# Minibinder design against a dTDP-4-dehydrorhamnose 3,5-epimerase

The target was a Patescibacteria group dTDP-4-dehydrorhamnose 3,5-epimerase, possibly one domain of it.

Target sequence: MKKEIAKKVLTKDSSGRENGFLLEILKSLDGKKTEVYLISATPKSSKGFHLHRRRASRYVCVRGSVRVTGYEFRNGAWEREVITLDSIGDSLYIPTNVATLIENIGEEDVWLINCPIPAYDSQDKDEQVEYSLDELKKGVRK

Starting binder: GKSLSLSELKENFVLTPELQASIQSAIDTMKARLAAGELSDDEEENTIELFAKVTSKKSGKKKALAFRIYPDSDEVEVEEV

The predicted pose of the binder on its target:
Amino acid sequence: MKKEIAKKVLTKDSSGRENGFLLEILKSLDGKKTEVYLISATPKSSKGFHLHRRRASRYVCVRGSVRVTGYEFRNGAWEREVITLDSIGDSLYIPTNVATLIENIGEEDVWLINCPIPAYDSQDKDEQVEYSLDELKKGVRK
Amino acid sequence: GKSLSLSELKENFVLTPELQASIQSAIDTMKARLAAGELSDDEEENTIELFAKVTSKKSGKKKALAFRIYPDSDEVEVEEV
């Protein structure tokens, strides 16, 4: 997984007073079809583990703090990486074949923008795979 | 769990060369982050964990192990899962 920072541009009114910002969520330069989702997670909740065989994803944090845990199978082992997104515009690229859990470790709702590439295909029935932590510990590969 | 050096791991378990390289790479990664002052306030970010099935040299049995690497040690914490 790769942590990045989304482009943020402070905005001003005609008098030069700050009045907010623009946050670049997605810039598609290759014309690939994509979708954009808002994901919410309530305090202390989790979602996953989810693995995408053929879709990479980009998360952008827009509210709250989220811990992201990813497992990738390499060299006979599930290897864990943990990345926290805790500031507006904190972004995470998640490659294919990473079993991913998001956790809201805070006291407020988390809002994430999710940009899967390519977009969901309902005809691709084996694209998304679910794992439990126990399955990962036991070396299960689906 | 018990903390072992990579040499001690090799003495106790049958490790493939690829798994040995993954463990060493994790040690080097956490050392580099510590030296650069790039540790997170979330301690879970400061830990690399691997799950692998390995054969114990003592018993000859396969064990499902967690290997945990921390930034302030050259040793690997090992736990049966």

All structures and changes in binding described here were predicted by computation, not measured.

## Round 1

The binder received Glu44→Trp/Phe51→Trp/Ala52→Trp/Val81→Tyr. Its loop residue Glu44 had touched target Arg67 and Val82 and formed a salt bridge with Arg80. On the binder's second strand, Phe51 had rested against target Tyr71, Trp78, Leu136 and Lys137, and Ala52 against Ala77. Binder Val81 had met target Lys137.

The variant scored far below the parent sequence, with no reliable placement on the target. So much added bulk may have crowded the interface.

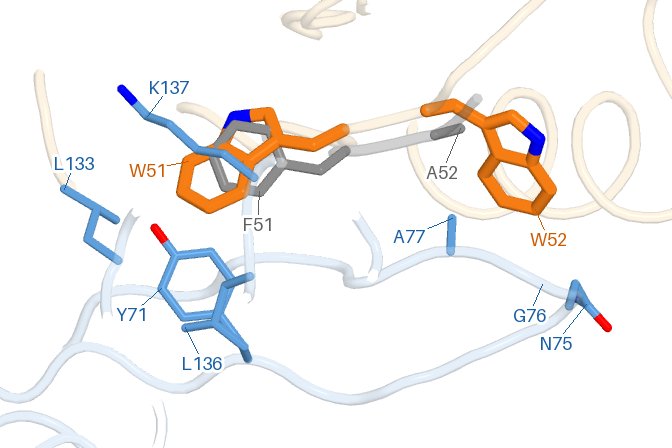
Phe51→Trp/Ala52→Trp near target Tyr71, Ala77, Leu136 and Lys137, with old side chains gray, new ones orange and target residues blue. Dashes in these pictures mark polar contacts in a single prediction; the text goes by what most predictions agree on, which may be fewer bonds.

## Round 2

Glu18→Ile changed a residue in the binder's second helix that had leaned on target Asn75.

Predicted binding was far worse, and the complex became uncertain. A branched hydrocarbon may suit this polar neighbour poorly, though so modest a contact hardly explains the size of the drop.

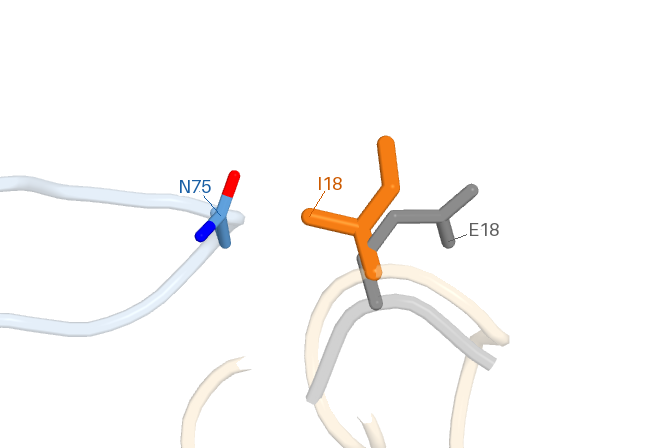
Glu18→Ile beside target Asn75.

## Round 3

Next came Leu19→Val/Glu49→Asp/Phe51→Val/Ala64→Ile. Binder Leu19 had grazed target Asn75 and Ala77, and binder Ala64 had grazed Lys137. Binder Glu49 had hydrogen-bonded to target Tyr71, and the backbones of Glu49 and Phe51 had paired with target Arg80 and Trp78, respectively.

This combination scored far below the parent sequence and had no dependable binding position. The shorter side chains at 49 and 51 may have fallen short of target Tyr71.

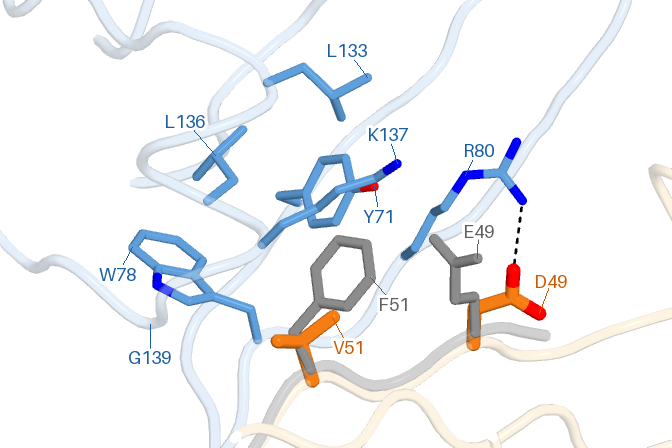
Phe51→Val/Glu49→Asp with target Tyr71, Trp78, Arg80 and Leu136.

## Round 4

Ile48→Lys/Glu49→Pro/Phe51→Met/Ala52→Gly all fell on the binder strand paired with target Trp78 and Arg80. Ile48 had lain against target Glu79, and Ala52 against Ala77.

The variant was predicted to bind far worse, and its placement was unclear. Proline lacks a backbone NH and glycine adds flexibility, so the strand pairing plausibly suffered.

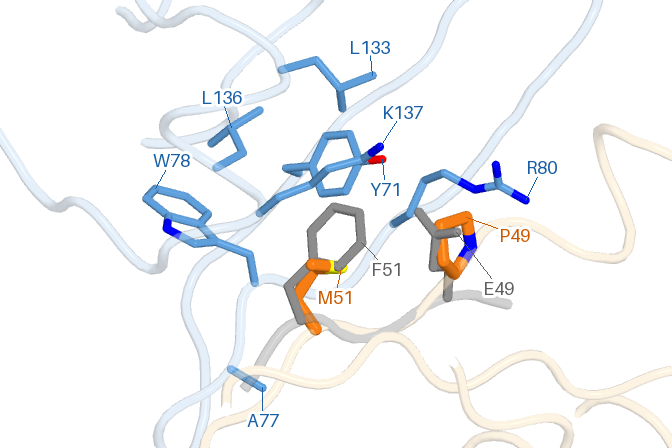
Phe51→Met/Glu49→Pro, overlaid on the earlier design's pose, with target Tyr71, Trp78 and Arg80.

## Round 5

Glu44→His replaced the binder loop residue that had touched target Arg67 and Val82 and paired its charge with Arg80.

It scored above the parent sequence and was carried forward. His44 gave up the salt bridge, but stayed against target Arg67 and Val82 and added a hydrogen bond to Arg67. A compact, mostly neutral ring able to accept hydrogen bonds may fit here better than a carboxylate.

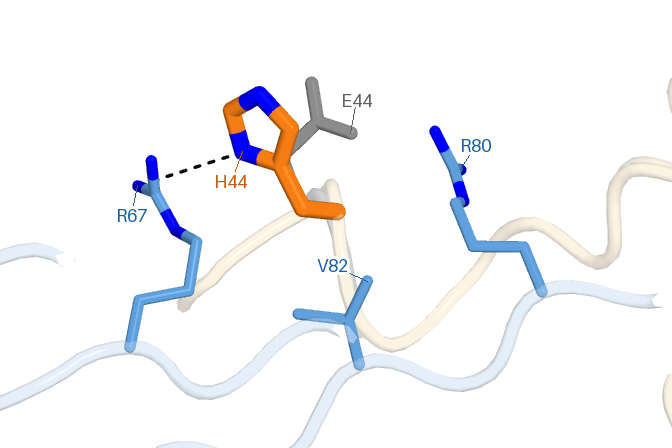
Glu44→His among target Arg67, Arg80 and Val82.

## Round 6

The mutations were Ala21→Lys/Leu39→Val/His44→Ala/Ile69→Ser. Of these binder residues, only His44 had engaged the target consistently, at Arg67 and Val82.

The result was predicted to bind worse than the parent sequence. Ala44 reached only target Val82, and the other new residues made no lasting contact. Losing Arg67 was a plausible cause, although changes away from the interface could also have loosened the binder's fold.

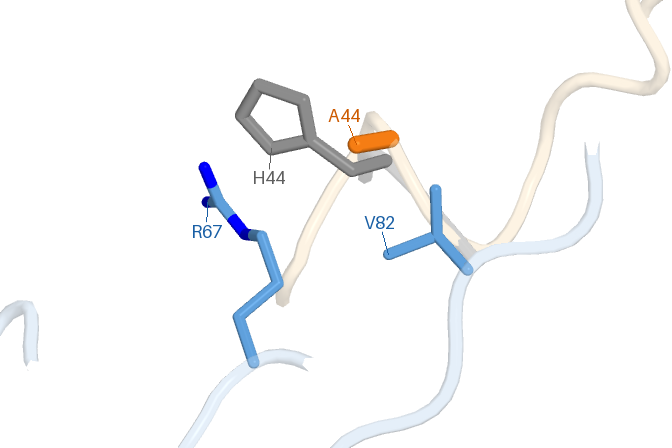
His44→Ala with target Arg67 and Val82.

## Round 7

This round tested Thr47→Tyr/Phe51→Leu/Ala52→Met/Val81→Asn. Binder loop residue Thr47 had only brushed target Arg80. In the parent sequence's model, Phe51 had contacted target Tyr71, Trp78, Leu133, Leu136 and Lys137, Ala52 had met Ala77, and Val81 had touched Lys137 and made a backbone hydrogen bond to Lys138.

The variant scored above the parent sequence and took its place. Tyr47 lay against target Arg80 and hydrogen-bonded to it through both side chain and backbone. Leu51 kept the backbone pairing and its contacts with target Tyr71, Leu136 and Lys137. Met52 stayed on target Ala77, and Asn81 hydrogen-bonded to the backbone of target Lys137.

Binder His44 gained a backbone hydrogen bond to target Arg80 but left Val82, while binder Glu49 lost a salt bridge to Arg80. A closer fit around Arg80 may have helped, but no single mutation could be credited.

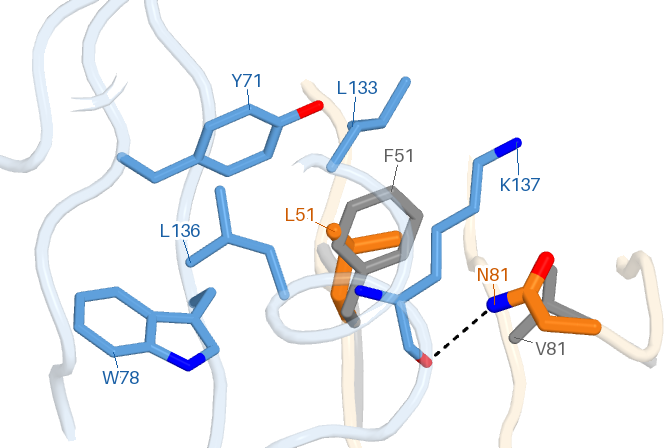
Phe51→Leu/Val81→Asn with target Tyr71, Trp78, Leu136 and Lys137.

## Round 8

Glu18→Ser/Leu19→Val/Asp42→Glu/Leu51→Val spanned helix, loop and strand. Binder Glu18 and Leu19 had been near target Asn75, and Leu51 had contacted Tyr71, Leu136 and Lys137. Binder Asp42 had formed a salt bridge with target Arg67 and a hydrogen bond with Thr84.

Binding was predicted to be far worse, with no trustworthy model of the complex. Several anchors changed together, leaving the cause unresolved.

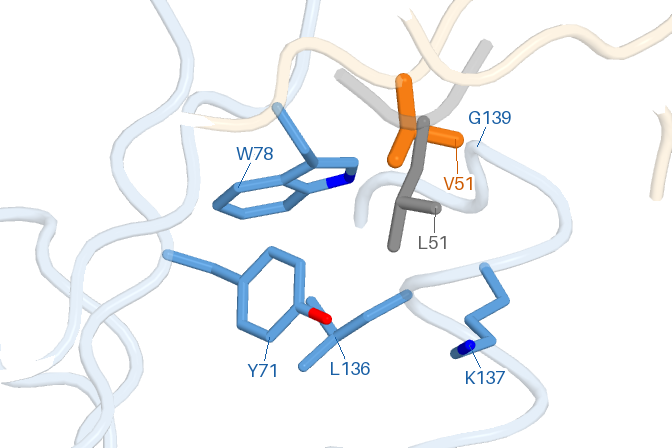
Leu51→Val near target Tyr71, Trp78, Leu136 and Lys137.

## Round 9

The binder took Ser22→Tyr/His44→Asp/Tyr47→Asp/Met52→Phe. Ser22 had hydrogen-bonded to target Asn75, His44 had contacted Arg67 and Arg80, Tyr47 had lain along Arg80, and Met52 had touched Ala77.

The design scored far below the parent sequence. Yet Asp44 and Asp47 formed salt bridges with target Arg67 and Arg80, respectively. Tyr22 touched target Arg74 and Asn75 and hydrogen-bonded to Glu79, and Phe52 remained on Ala77. The new charge pairs may not have repaid the lost ring contacts and backbone hydrogen bonds at target Arg80, which also came close to the like-charged binder Arg68.

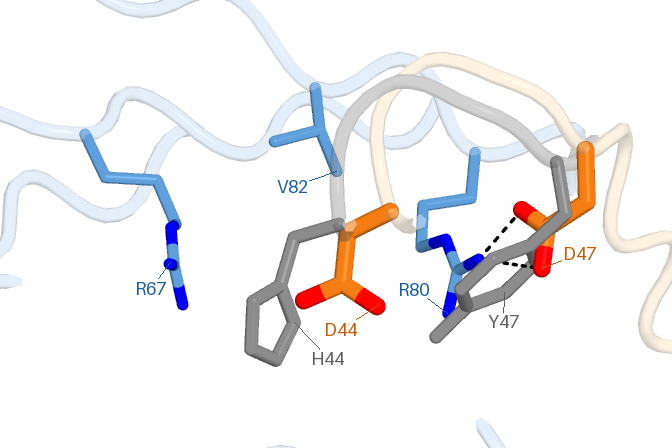
His44→Asp/Tyr47→Asp with target Arg67, Arg80 and Val82.

## Round 10

Asp42→Glu lengthened the binder loop side chain that had held target Arg67 and Thr84.

The variant was predicted to bind far worse. Glu42 lost the salt bridge and only skimmed target Thr84, and binder Tyr47 lost its backbone hydrogen bond to target Arg80. With charge unchanged, the extra methylene probably displaced the carboxylate and disturbed the loop.

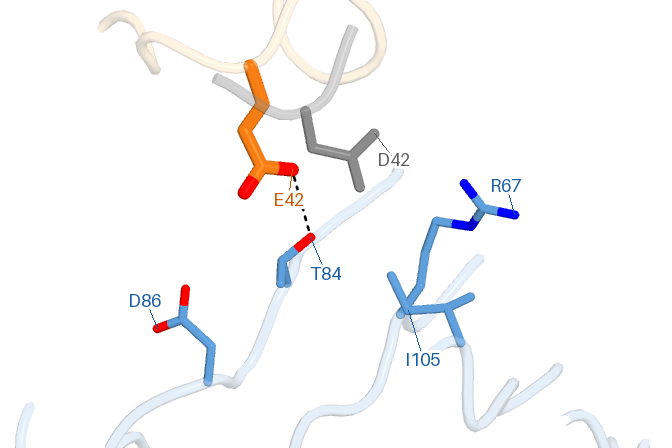
Asp42→Glu near target Arg67, Thr84, Asp86 and Ile105.

## Round 11

Tyr47→Phe removed the hydroxyl from the binder residue that had lain against target Arg80 and hydrogen-bonded to it.

The variant scored about level with the parent sequence, which was retained. Phe47 preserved the ring contact and backbone hydrogen bond, losing only the side-chain bond. The hydroxyl therefore appeared to contribute little.

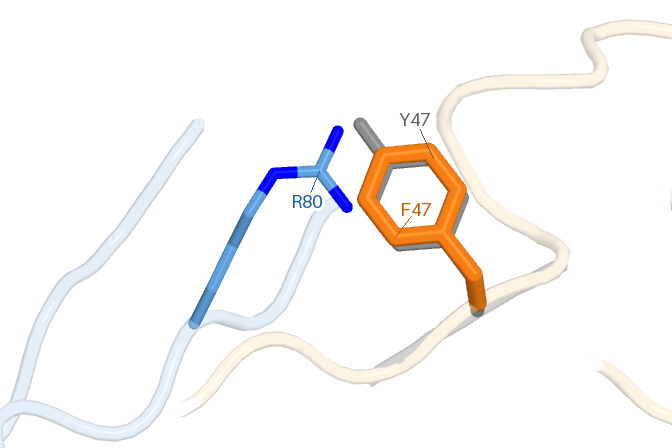
Tyr47→Phe beside target Arg80.

## Round 12

The mutations were Tyr47→Pro/Glu49→Lys/Leu51→Tyr/Lys63→Tyr. Binder Tyr47 and Glu49 had engaged target Arg80, Glu49 and Leu51 had contacted Tyr71, and Lys63 had had no regular target partner.

This set scored far below the parent sequence and could not be placed reliably. Proline may have distorted the loop, and lysine at 49 could have been repelled by target Arg80.

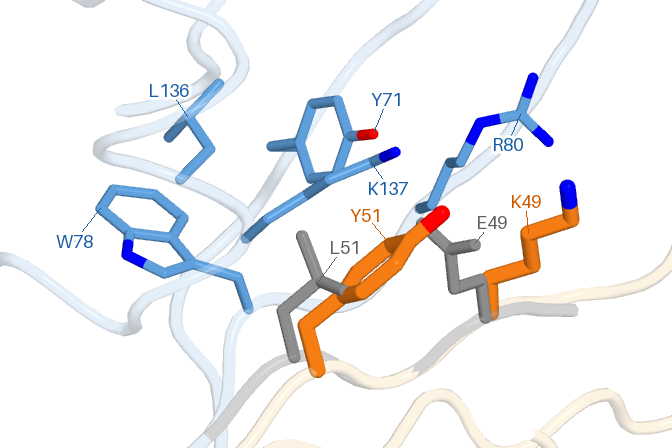
Leu51→Tyr/Glu49→Lys with target Tyr71, Trp78, Arg80 and Leu136.

## Round 13

In Tyr47→Phe/Ile48→Ala/Leu50→Asp/Leu51→Met, binder Ile48 and Leu50 had both rested on target Glu79. Tyr47 had met target Arg80, and Leu51 had met Tyr71, Leu136 and Lys137.

Predicted binding was far worse, and the binding position was uncertain. Phe47 had been tolerated alone, which pointed toward the strand mutations. These reduced hydrophobic surface and may have set Asp50 against the negative charge of target Glu79.

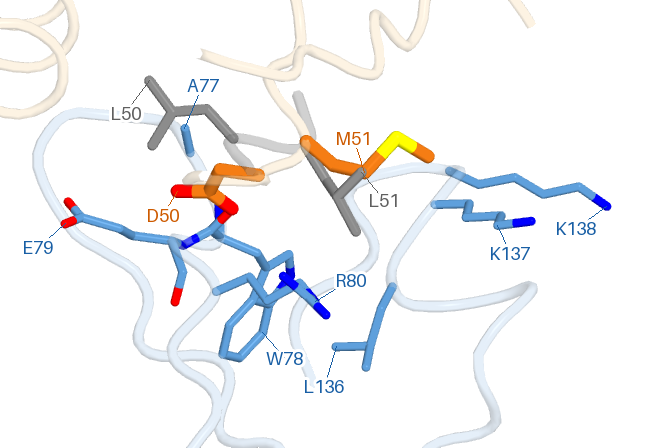
Leu51→Met/Leu50→Asp, overlaid on the earlier design's pose, with target Trp78, Glu79 and Leu136.

## Round 14

His44→Asp/Glu45→Trp/Tyr47→Asn/Glu49→Tyr altered the binder's loop and adjoining strand. Glu45 had touched target Val82 and Ile83 and hydrogen-bonded to the backbone and side chain of Thr84. His44, Tyr47 and Glu49 had all contacted target Arg80.

The variant scored far below the parent sequence, with no dependable complex. Tryptophan cannot accept hydrogen bonds as glutamate does, so losing the hold on target Thr84 was one possible cause.

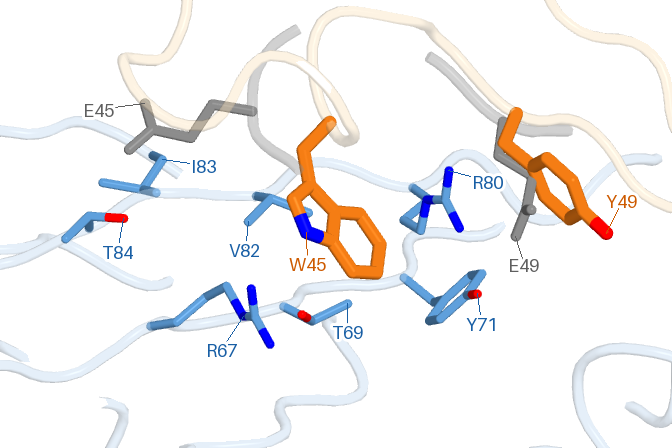
Glu45→Trp/Glu49→Tyr with target Tyr71, Arg80, Val82 and Thr84.

## Round 15

His44→Asp was tested alone. The histidine had rested on target Arg67 and made a backbone hydrogen bond to Arg80.

The variant was predicted to bind worse. Asp44 kept those contacts and added a salt bridge with target Arg67, but binder Tyr47 lost its backbone hydrogen bond to target Arg80. Both acids had now scored below histidine, suggesting that more negative charge was unhelpful in a loop already carrying Asp42 and Glu45.

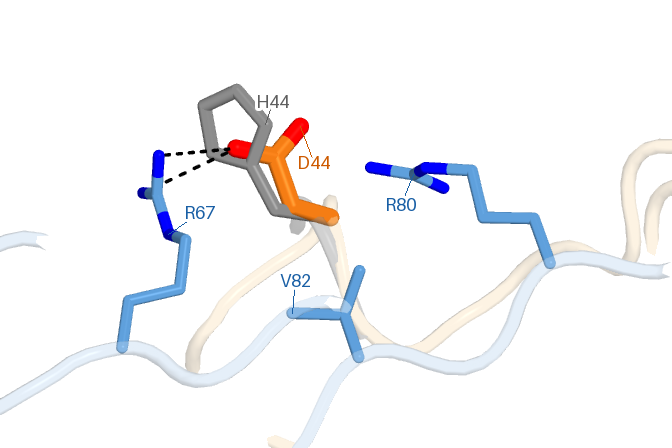
His44→Asp with target Arg67, Arg80 and Val82.

## Round 16

The binder received His44→Asp/Leu50→Phe/Leu51→Trp/Met52→Ile. His44 had contacted target Arg67 and Arg80, Leu50 had met Glu79, Leu51 had met Tyr71, Leu136 and Lys137, and Met52 had touched Ala77.

It scored far below the parent sequence, and its placement was unresolved. Asp44 alone had cost less, so the strand mutations probably added to the loss, perhaps by crowding.

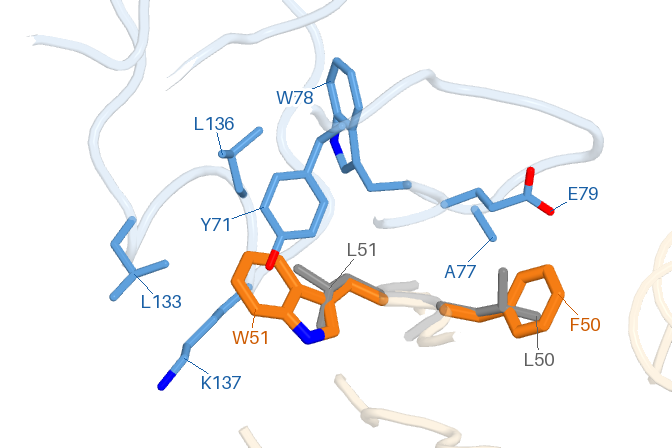
Leu51→Trp/Leu50→Phe with target Tyr71, Trp78, Glu79 and Leu136.

## What the predictions favored

The best design came from round 7 and carried Glu44→His/Thr47→Tyr/Phe51→Leu/Ala52→Met/Val81→Asn. It was predicted to bind better than the start, with a confidently modelled interface.

Final binder: GKSLSLSELKENFVLTPELQASIQSAIDTMKARLAAGELSDDEHENYIELLMKVTSKKSGKKKALAFRIYPDSDEVEVEEN

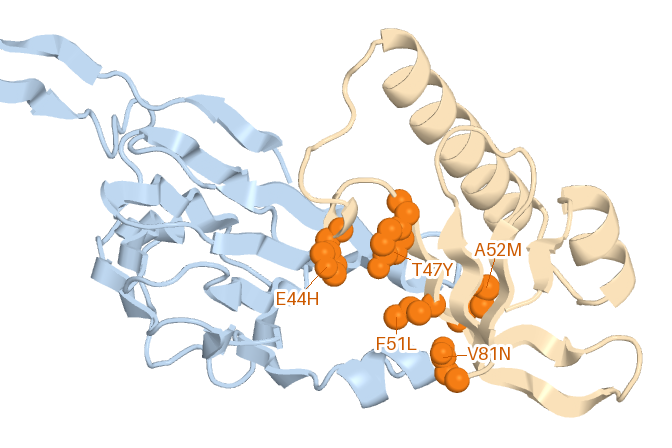
The final complex, with the target pale blue, the binder pale orange and side chains differing from the start as orange spheres.

The predictions favored a binder strand paired, through positions 49 and 51, with the backbone of target Arg80 and Trp78. The best design had glutamate at 49 to reach target Tyr71, leucine at 51 against Tyr71, Leu136 and Lys137, and hydrophobic residues at 48, 50 and 52 along Glu79 and Ala77. These positions changed only in combinations, so their individual preferences remained tentative.

In the binder loop, the predictions favored the short acid Asp42 for target Arg67 and Thr84, and histidine over either acid at 44. Tyrosine and phenylalanine served about equally at 47, against target Arg80. Binder Glu45 hydrogen-bonded to target Thr84, while at the edges binder Glu18 and Ser22 met target Asn75, and binder Asn81 and Lys53 met target Lys137 and Lys138.

The clearest mutations to avoid were Glu18→Ile, Asp42→Glu and His44→Asp. Combinations that put proline, glycine or tryptophan in the pairing strand also scored poorly, and new salt bridges to the target's arginines did not by themselves improve predicted binding.